Client: The target is an Arm DNA-binding domain-containing protein from Flavobacteriaceae, possibly just one domain of it.

Target sequence: MQTNSTFSVLFFTRKPRGKSKNHSVYARVTINGKCSEISLKRSVSLNNWDSHKGRALGNNEKARVLNLYLDRVYNKFLDCHKQLIEEGISL

Starting binder: SIFEAIKELLESFRSELKKSGGNSRELLEELDEYYDAFNKLQRKFRRREEEEEEEEGEEEEEEIAAALIAIAAAVSLLFEDFAAAQ

A model of the two together, with the target as the first chain:
């Protein structure tokens, strides 16, 4: 039933290289303990980010748009992972 | 294979960008970054296949899989947003 394989996605922020107050949003994909990270080319102020949920805070348009995008990213990761499994590729 | 699927995705997006008439330089540069990352992963995977050590190959394979999924997802999302803006 449950396999030994694991798959997870986390959204997090990193301090920008410049003096910007906005932090860059990243995704981390982990498969069986091995991970890769990509920039989502989005930003958010640290005060408007919930690191435990991996989502933007606030009941405003900016937060809503970002969180909808994060939902799209999450679903795309699931689809890509499913595709990898369906092809029988352990690589 | 997933390598072939991602390559087809990259080539399809590049083709659509060229058809769009030239307001796409930044997107082409970003796409080239993903293409470069993809090529590096493909070379890394081929090197693993040429070596017979299975134990290290399995850990490297999982790392490559995570990176490929990340690239595939990022390119797919970028392509969808480009298409919606046309």
């Amino acid at each position: 039933m449950q396999t030994n394989s694991t798959f997870s996605v986390l959204f997090f922020t990193r301090k920008p290289r410049g003096k910007s107050k906005n932090h860059s949003v990243y995704a981390r994909v982990t498969i069986n303990g091995k991970c890769s990270e990509i920039s989502l080319k989005r930003s958010v102020s640290l005060n408007n980010w919930d690191s435990h949920k991996g989502r933007a805070l606030g009941n405003n348009e900016k937060a809503r748009v970002l969180n909808l995008y994060l939902d799209r990213v999450y679903n795309k990761f699931l689809d890509c992972h499913k595709q990898l499994i369906e092809e029988g590729i352990s690589l | 294979s997933i390598f072939e699927a991602i390559k087809e995705l990259l080539e399809s997006f590049r083709s659509e960008l060229k058809k769009s008439g030239g307001n796409s330089r930044e997107l082409l540069e970003e796409l080239d970054e993903y293409y470069d990352a993809f090529n590096k992963l493909q070379r890394k995977f081929r090197r693993r296949e040429e070596e017979e050590e299975e134990e290290e190959g399995e850990e490297e394979e999982e790392e490559i899989a995570a990176a490929l999924i990340a690239i595939a997802a990022a390119v797919s999302l970028l392509f969808e947003d480009f298409a919606a803006a046309q």

Consultant: Every structure and binding outcome here is a computed prediction, with nothing measured experimentally.

Client: How would you categorise Glu30Lys in the binder?

Consultant: Affinity-reducing, by prediction. Glu30, in the binder's second helix, only grazes the target's Lys41, and lysine there finds no lasting contact. Putting a positive charge near another may be the cost. The starting binder remains the template, the best design so far, on which each swap is made.

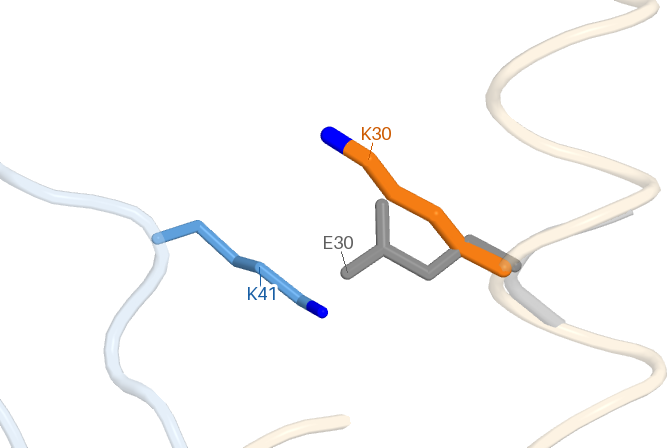
Glu30Lys beside the target's Lys41, with the old side chain gray, the new one orange and target residues blue. In every panel, a dashed line is a polar contact in that particular model; the discussion ignores those that don't recur across predictions.

Client: What's the verdict on Phe3Arg/Ala66Ile?

Consultant: Neutral, with predicted binding about the same. In the first helix, Arg3 hydrogen-bonds to the backbone of the target's Leu91, which Phe3 only brushed. In the third, Ile66 keeps alanine's contacts with the target's Ile31 and Cys35 and adds Val29, Lys34 and Ser36. However, the binder's Glu62 lets go of the target's Asn32 and Lys34, so gains and losses may cancel. The template stays.

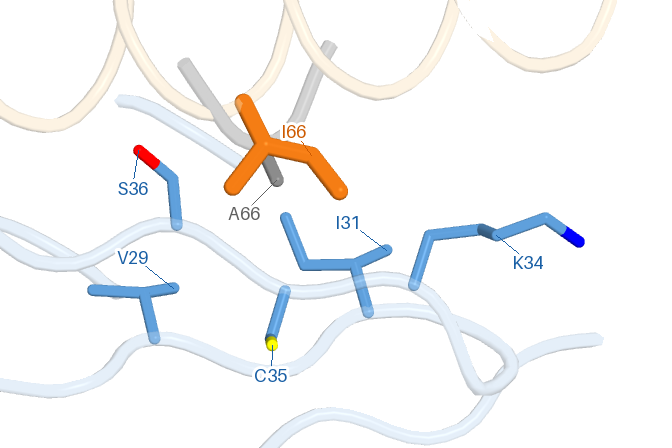
Ala66Ile with the target's Val29, Ile31, Lys34, Cys35 and Ser36.

Client: How do you rate Ser1Asn/Ala70Tyr?

Consultant: Very harmful, most likely, as no reliable complex is predicted. Ser1, at the binder's tip, hardly reaches the target's Glu87, whereas Ala70 in the third helix rests against the target's Ile38. I suspect tyrosine is too bulky for that spot, though the swaps aren't separated. Neither is kept.

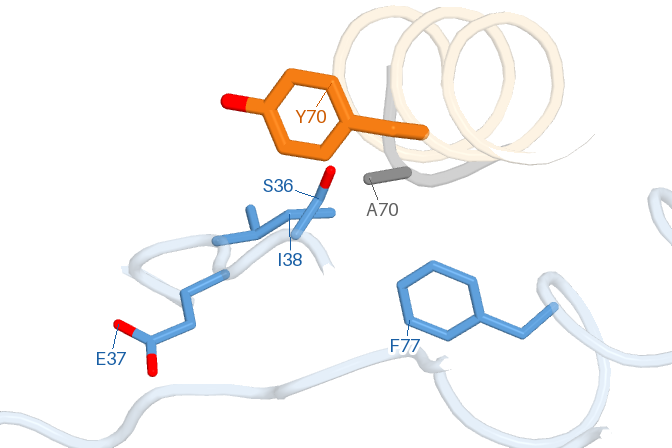
Ala70Tyr with the target's Ser36, Glu37, Ile38 and Phe77.

Client: Is Ala65Pro/Glu80Arg likely to hurt the interaction?

Consultant: Yes, predicted binding falls sharply. Pro65 still touches the target's Leu91, as alanine did, but proline tends to distort a helix, and the binder's nearby Glu59 and Glu62 lose their polar links to the target's Lys34 and Asn32. Arg80 replaces salt bridges to the target's Arg72 and Lys76 with a like charge beside Arg72. Either swap could contribute, and both are dropped.

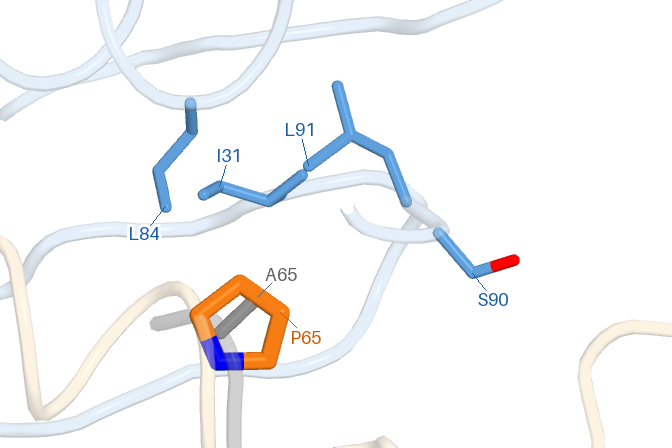
Ala65Pro with the target's Ile31, Leu84, Ser90 and Leu91.

Client: Which category fits Ala65Arg/Ala66Asp?

Consultant: Strongly affinity-reducing in the prediction, which finds no convincing bound arrangement. These third-helix alanines lie against the target's Leu91, Ile31 and Cys35. Isoleucine was tolerated at 66, so burying charge on this greasy surface seems a likelier problem than size at that position. The template is unchanged.

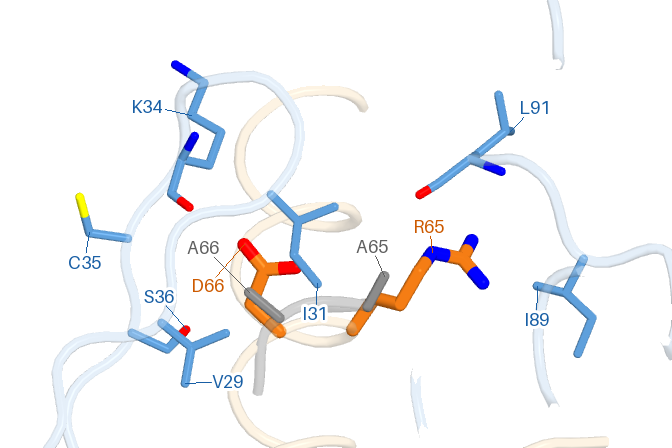
Ala65Arg/Ala66Asp with the target's Val29, Ile31, Lys34, Cys35, Ser36, Ile89 and Leu91.

Client: Your verdict on Phe45Met/Glu80Met?

Consultant: Unfavourable, with weaker predicted binding. Met45, in the second helix, preserves phenylalanine's contact with the target's Leu91. Met80 only skims the target's Arg72 and Lys76, having no charge to pair with them, and the binder's Leu77 slips off Arg72. The lost salt bridges may contribute, but neither swap is tested alone, and neither stays.

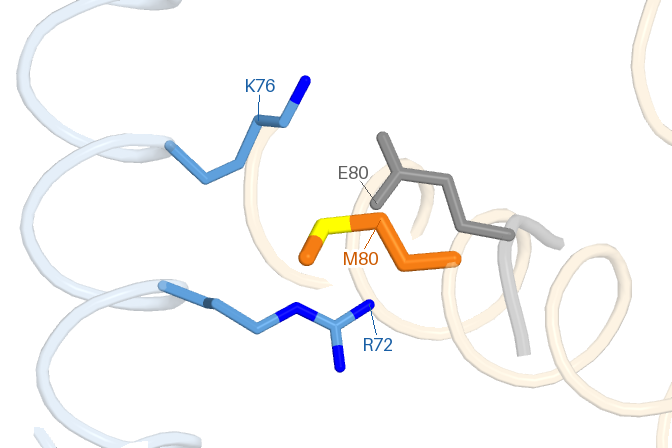
Glu80Met with the target's Arg72 and Lys76.

Client: Rate Glu30Asn/Ser76Ile as a modification.

Consultant: Beneficial, the prediction suggests. Asn30 settles against the target's Lys41, which glutamate only grazed. Ile76, in the third helix, touches the target's Lys76 as serine did, offering more nonpolar surface to the lysine's hydrocarbon stem. The binder's Glu33 also gains a salt bridge to Lys41, and its Tyr34 meets the target's Ile38 and hydrogen-bonds to the backbone of Ser39. The credit can't be divided, and both swaps enter the template.

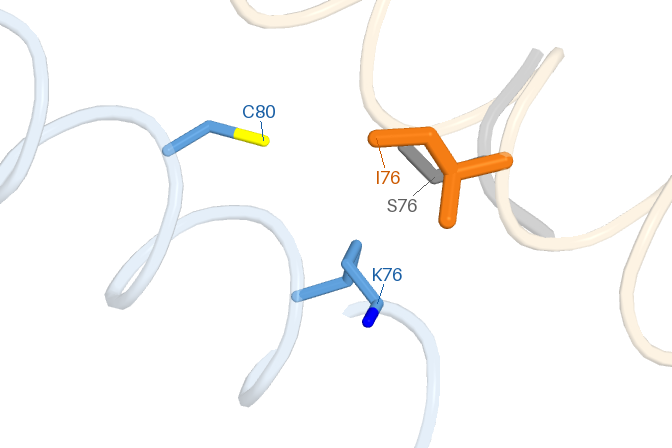
Ser76Ile with the target's Lys76 and Cys80.

Client: Could you tell me whether Ala74Met hurts the interaction?

Consultant: No, it is predicted to help. Ala74, in the third helix, scarcely reaches the target's Ile38, while methionine nestles against Ile38, Leu40 and Phe77. Its long, flexible side chain probably fills hydrophobic space that alanine left empty. That apparently outweighs some losses, including the hydrogen bond from the binder's Tyr34. This swap comes alone, so it earns the credit and joins the template.

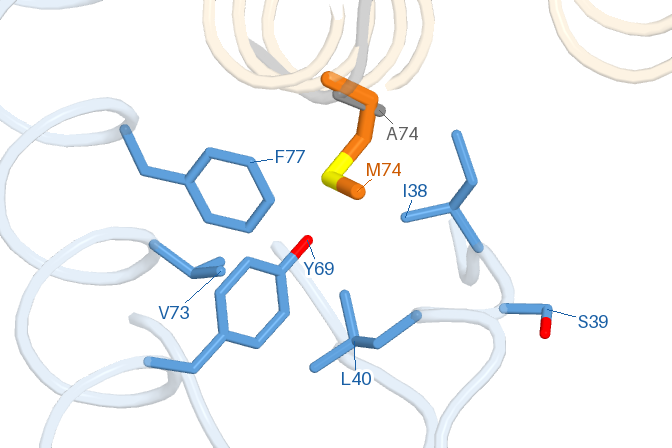
Ala74Met with the target's Ile38, Ser39, Leu40, Tyr69, Val73 and Phe77.

Client: Categorise Glu63Gln/Glu80Lys.

Consultant: Affinity-neutral, as modelled. Gln63, in the third helix, turns a glancing contact into a hydrogen bond to the backbone of the target's Cys35. Lys80 gives up the salt bridges and sits near the target's like-charged Lys76, while the binder's Phe45, Glu61 and Ile64 leave the target's Leu91. The contacts don't readily explain why this costs so little, but Glu80 is evidently not indispensable. The template stands.

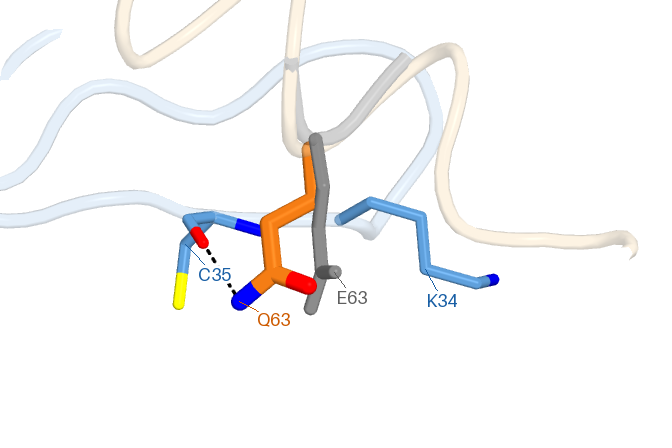
Glu63Gln with the target's Lys34 and Cys35.

Client: And the verdict on Glu62Phe/Glu63Arg?

Consultant: Neutral, with little change in expected binding. Phe62 cannot make glutamate's hydrogen bond to the target's Asn32, but stays against Asn32 and Lys34 and adds Ile31. Arg63 leans more firmly on the target's Lys34 than glutamate did, bringing positive charges together. Extra packing may offset the poorer polar match. Neither swap is adopted.

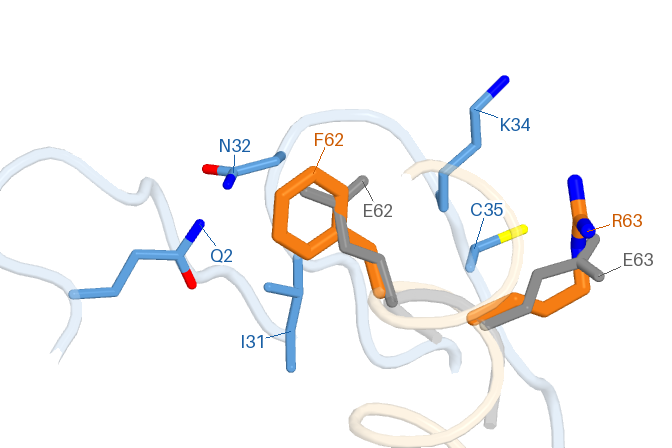
Glu62Phe/Glu63Arg with the target's Gln2, Ile31, Asn32, Lys34 and Cys35.

Client: How does Ile69Leu/Ala73Leu rate?

Consultant: Severely harmful, most likely, since the prediction no longer places the binder with confidence. In the middle of the third helix, Ile69 lies against the target's His81, and Ala73 against its Lys76 and Phe77. Both replacements are hydrophobic, so shape is the probable trouble: leucine is much larger than alanine and branches differently from isoleucine. Both are discarded.

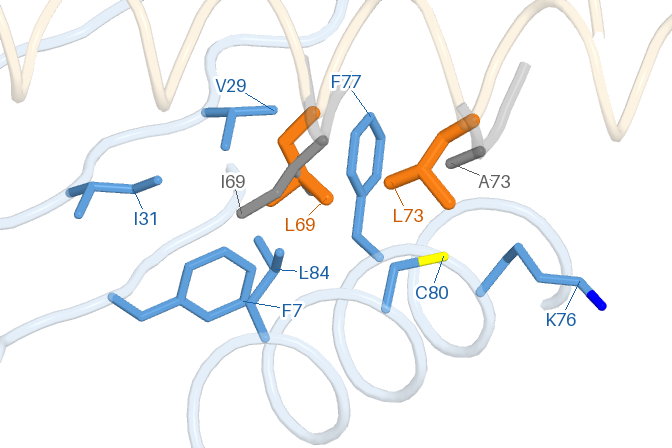
Ile69Leu/Ala73Leu with the target's Phe7, Val29, Ile31, Lys76, Phe77, Cys80 and Leu84.

Client: Would Phe45Tyr hurt the interaction?

Consultant: No, predicted binding stays about the same. Phe45 touches the target's Leu91, and tyrosine, with its added hydroxyl, holds no consistent contact with the target. Since that loss makes little difference, this second-helix position is probably peripheral. The template keeps phenylalanine.

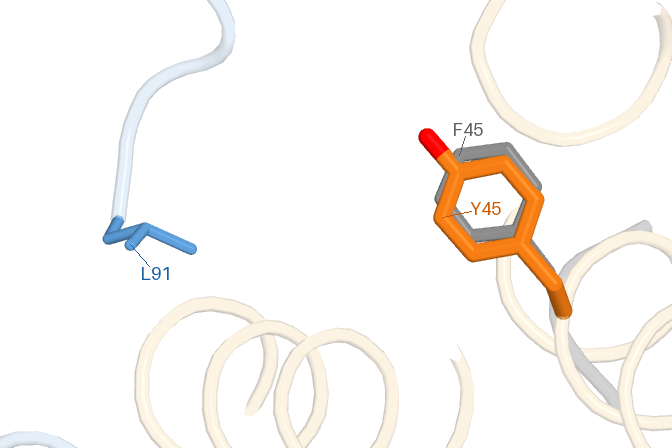
Phe45Tyr with the target's Leu91.

Client: What category does Glu61Leu/Glu62Asn fall into?

Consultant: Affinity-neutral, by prediction. Leu61 rests on the target's Leu91 just as glutamate did. Asn62 loses the hydrogen bond to the target's Asn32 but remains against Asn32 and Lys34 and picks up Ile31. This stretch of the third helix seems to accept varied chemistry. The design isn't carried forward.

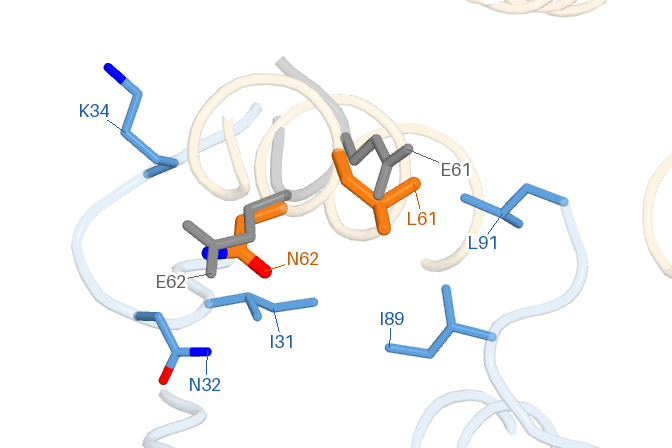
Glu61Leu/Glu62Asn with the target's Ile31, Asn32, Lys34, Ile89 and Leu91.

Client: What's the verdict on Tyr34Phe/Ile64Leu?

Consultant: Unfavourable, with weaker computed binding. Phe34 keeps tyrosine's contact with the target's Ile38, but Leu64 loses isoleucine's hold on the target's Leu91. The binder's Phe45 and Glu61 also leave Leu91, and its Ile2 leaves the target's Ile89. Loosening around that terminal loop may matter, although similar Leu91 losses were tolerated earlier and the missing hydroxyl can't be excluded. The template stays.

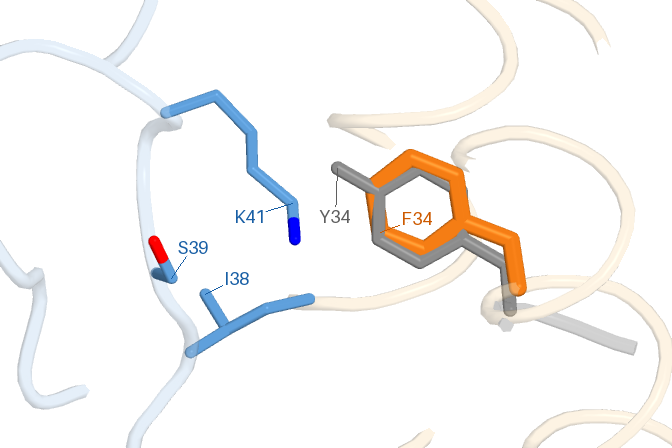
Tyr34Phe with the target's Ile38, Ser39 and Lys41.

Client: Rate Glu80Tyr/Asp81Gln.

Consultant: Very harmful to predicted binding. Glu80 pairs with the target's Arg72 and Lys76, and Asp81 with Arg72. Tyr80 merely brushes Lys76, Gln81 makes no stable contact, and the binder's Leu77 loses Arg72. Earlier swaps at 80 left Asp81 in place, and stripping all the acidity from this end of the helix plausibly leaves the basic patch without a partner. Neither swap is kept.

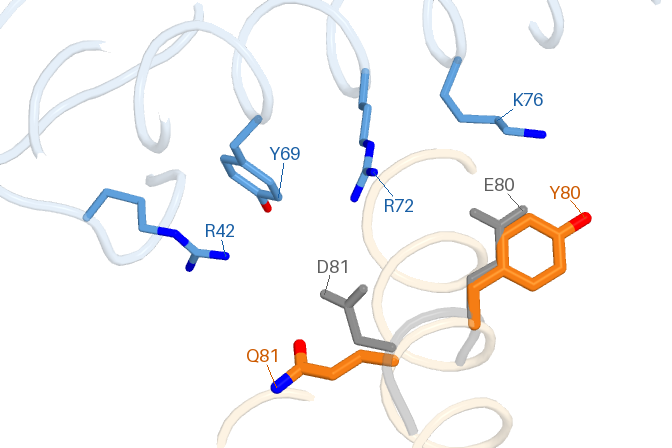
Glu80Tyr/Asp81Gln with the target's Arg42, Tyr69, Arg72 and Lys76.

Client: Is Ile2Met/Glu62Asn likely to weaken the interaction?

Consultant: No, the prediction is that it helps. Met2, in the first helix, retains the target's Leu84 and Leu91, trades Ile89 for Ile85, and makes a backbone-to-backbone hydrogen bond with Ser90. The binder's Ile69 now reaches Ile85 too. Asn62 leaves the target's Asn32 and lies against Ile31 and Lys34. Asn62 brought no gain alongside Leu61, so methionine's flexible fit is the likelier cause, though unproven. Both go into the template.

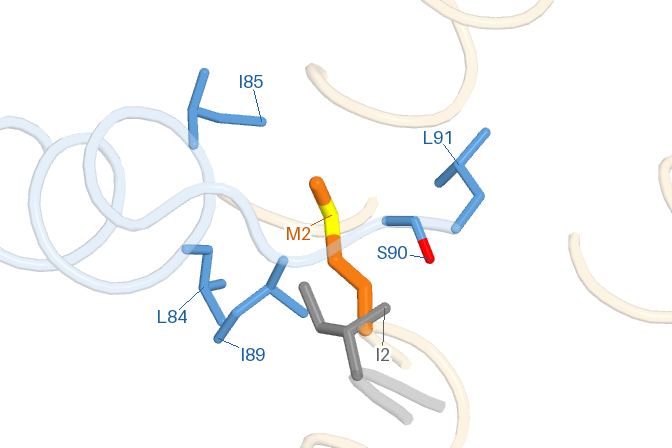
Ile2Met with the target's Leu84, Ile85, Ile89, Ser90 and Leu91.

Client: How would you categorise Glu59Gln/Leu77Arg?

Consultant: Markedly affinity-reducing, as modelled. Gln59 still touches the target's Lys34 but forfeits the salt bridge. Leu77 lay across the target's Arg72, Val73 and Lys76, and arginine abandons them for Lys41. The binder's Met2 and Ile69 also lose the target's Ile85. A positive charge probably suits this basic, partly greasy site poorly, though the swap at 59 may share the blame. The template stays.

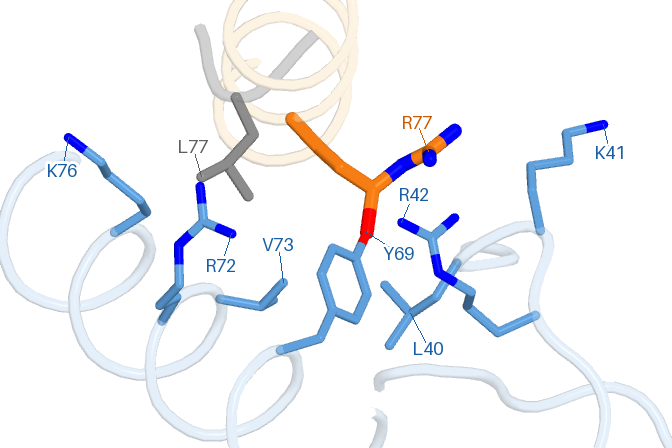
Leu77Arg with the target's Leu40, Lys41, Arg42, Tyr69, Arg72, Val73 and Lys76.

Client: Which design is best overall?

Consultant: The one carrying Ile2Met/Glu30Asn/Glu62Asn/Ala74Met/Ser76Ile. It is predicted to bind far better than the starting binder, with a confidently modelled interface.

Its sequence: SMFEAIKELLESFRSELKKSGGNSRELLENLDEYYDAFNKLQRKFRRREEEEEEEEGEEEENEIAAALIAIAAMVILLFEDFAAAQ

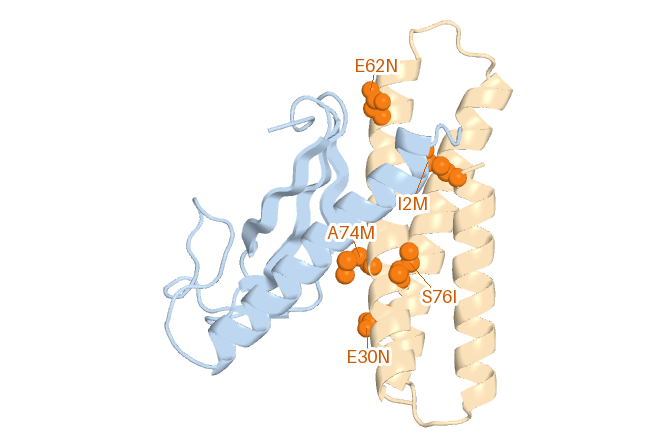
The whole final complex, with the target pale blue, the binder pale orange and side chains that differ from the start as orange spheres.

Client: So what does this target want from a binder?

Consultant: The predictions favour a closely fitted, hydrophobic third helix. That means alanine at 70 and 73 against the target's Phe77, isoleucine at 69 against its His81 and Ile85, and a nonpolar residue at 66 by its Val29 and Ile31. Methionine at 74, reaching the target's Ile38, Leu40 and Phe77, is the clearest single gain.

At the target's Arg72 and Lys76, they favour the binder's nonpolar Ile76 and Leu77, followed by acidic residues at 80 and 81. The other helices add Met2 by the target's Leu84, Ile85 and Leu91, and Asn30, Glu33 and Tyr34 near its Ile38 and Lys41. Binder positions 45 and 61 to 63 look more forgiving.

They disfavour lysine at binder position 30. With the caution that these swaps came in pairs, they also argue against bulk at 70 or 73, proline at 65, charge at 65 and 66, arginine at 77, and removing the acids at 80 and 81 together.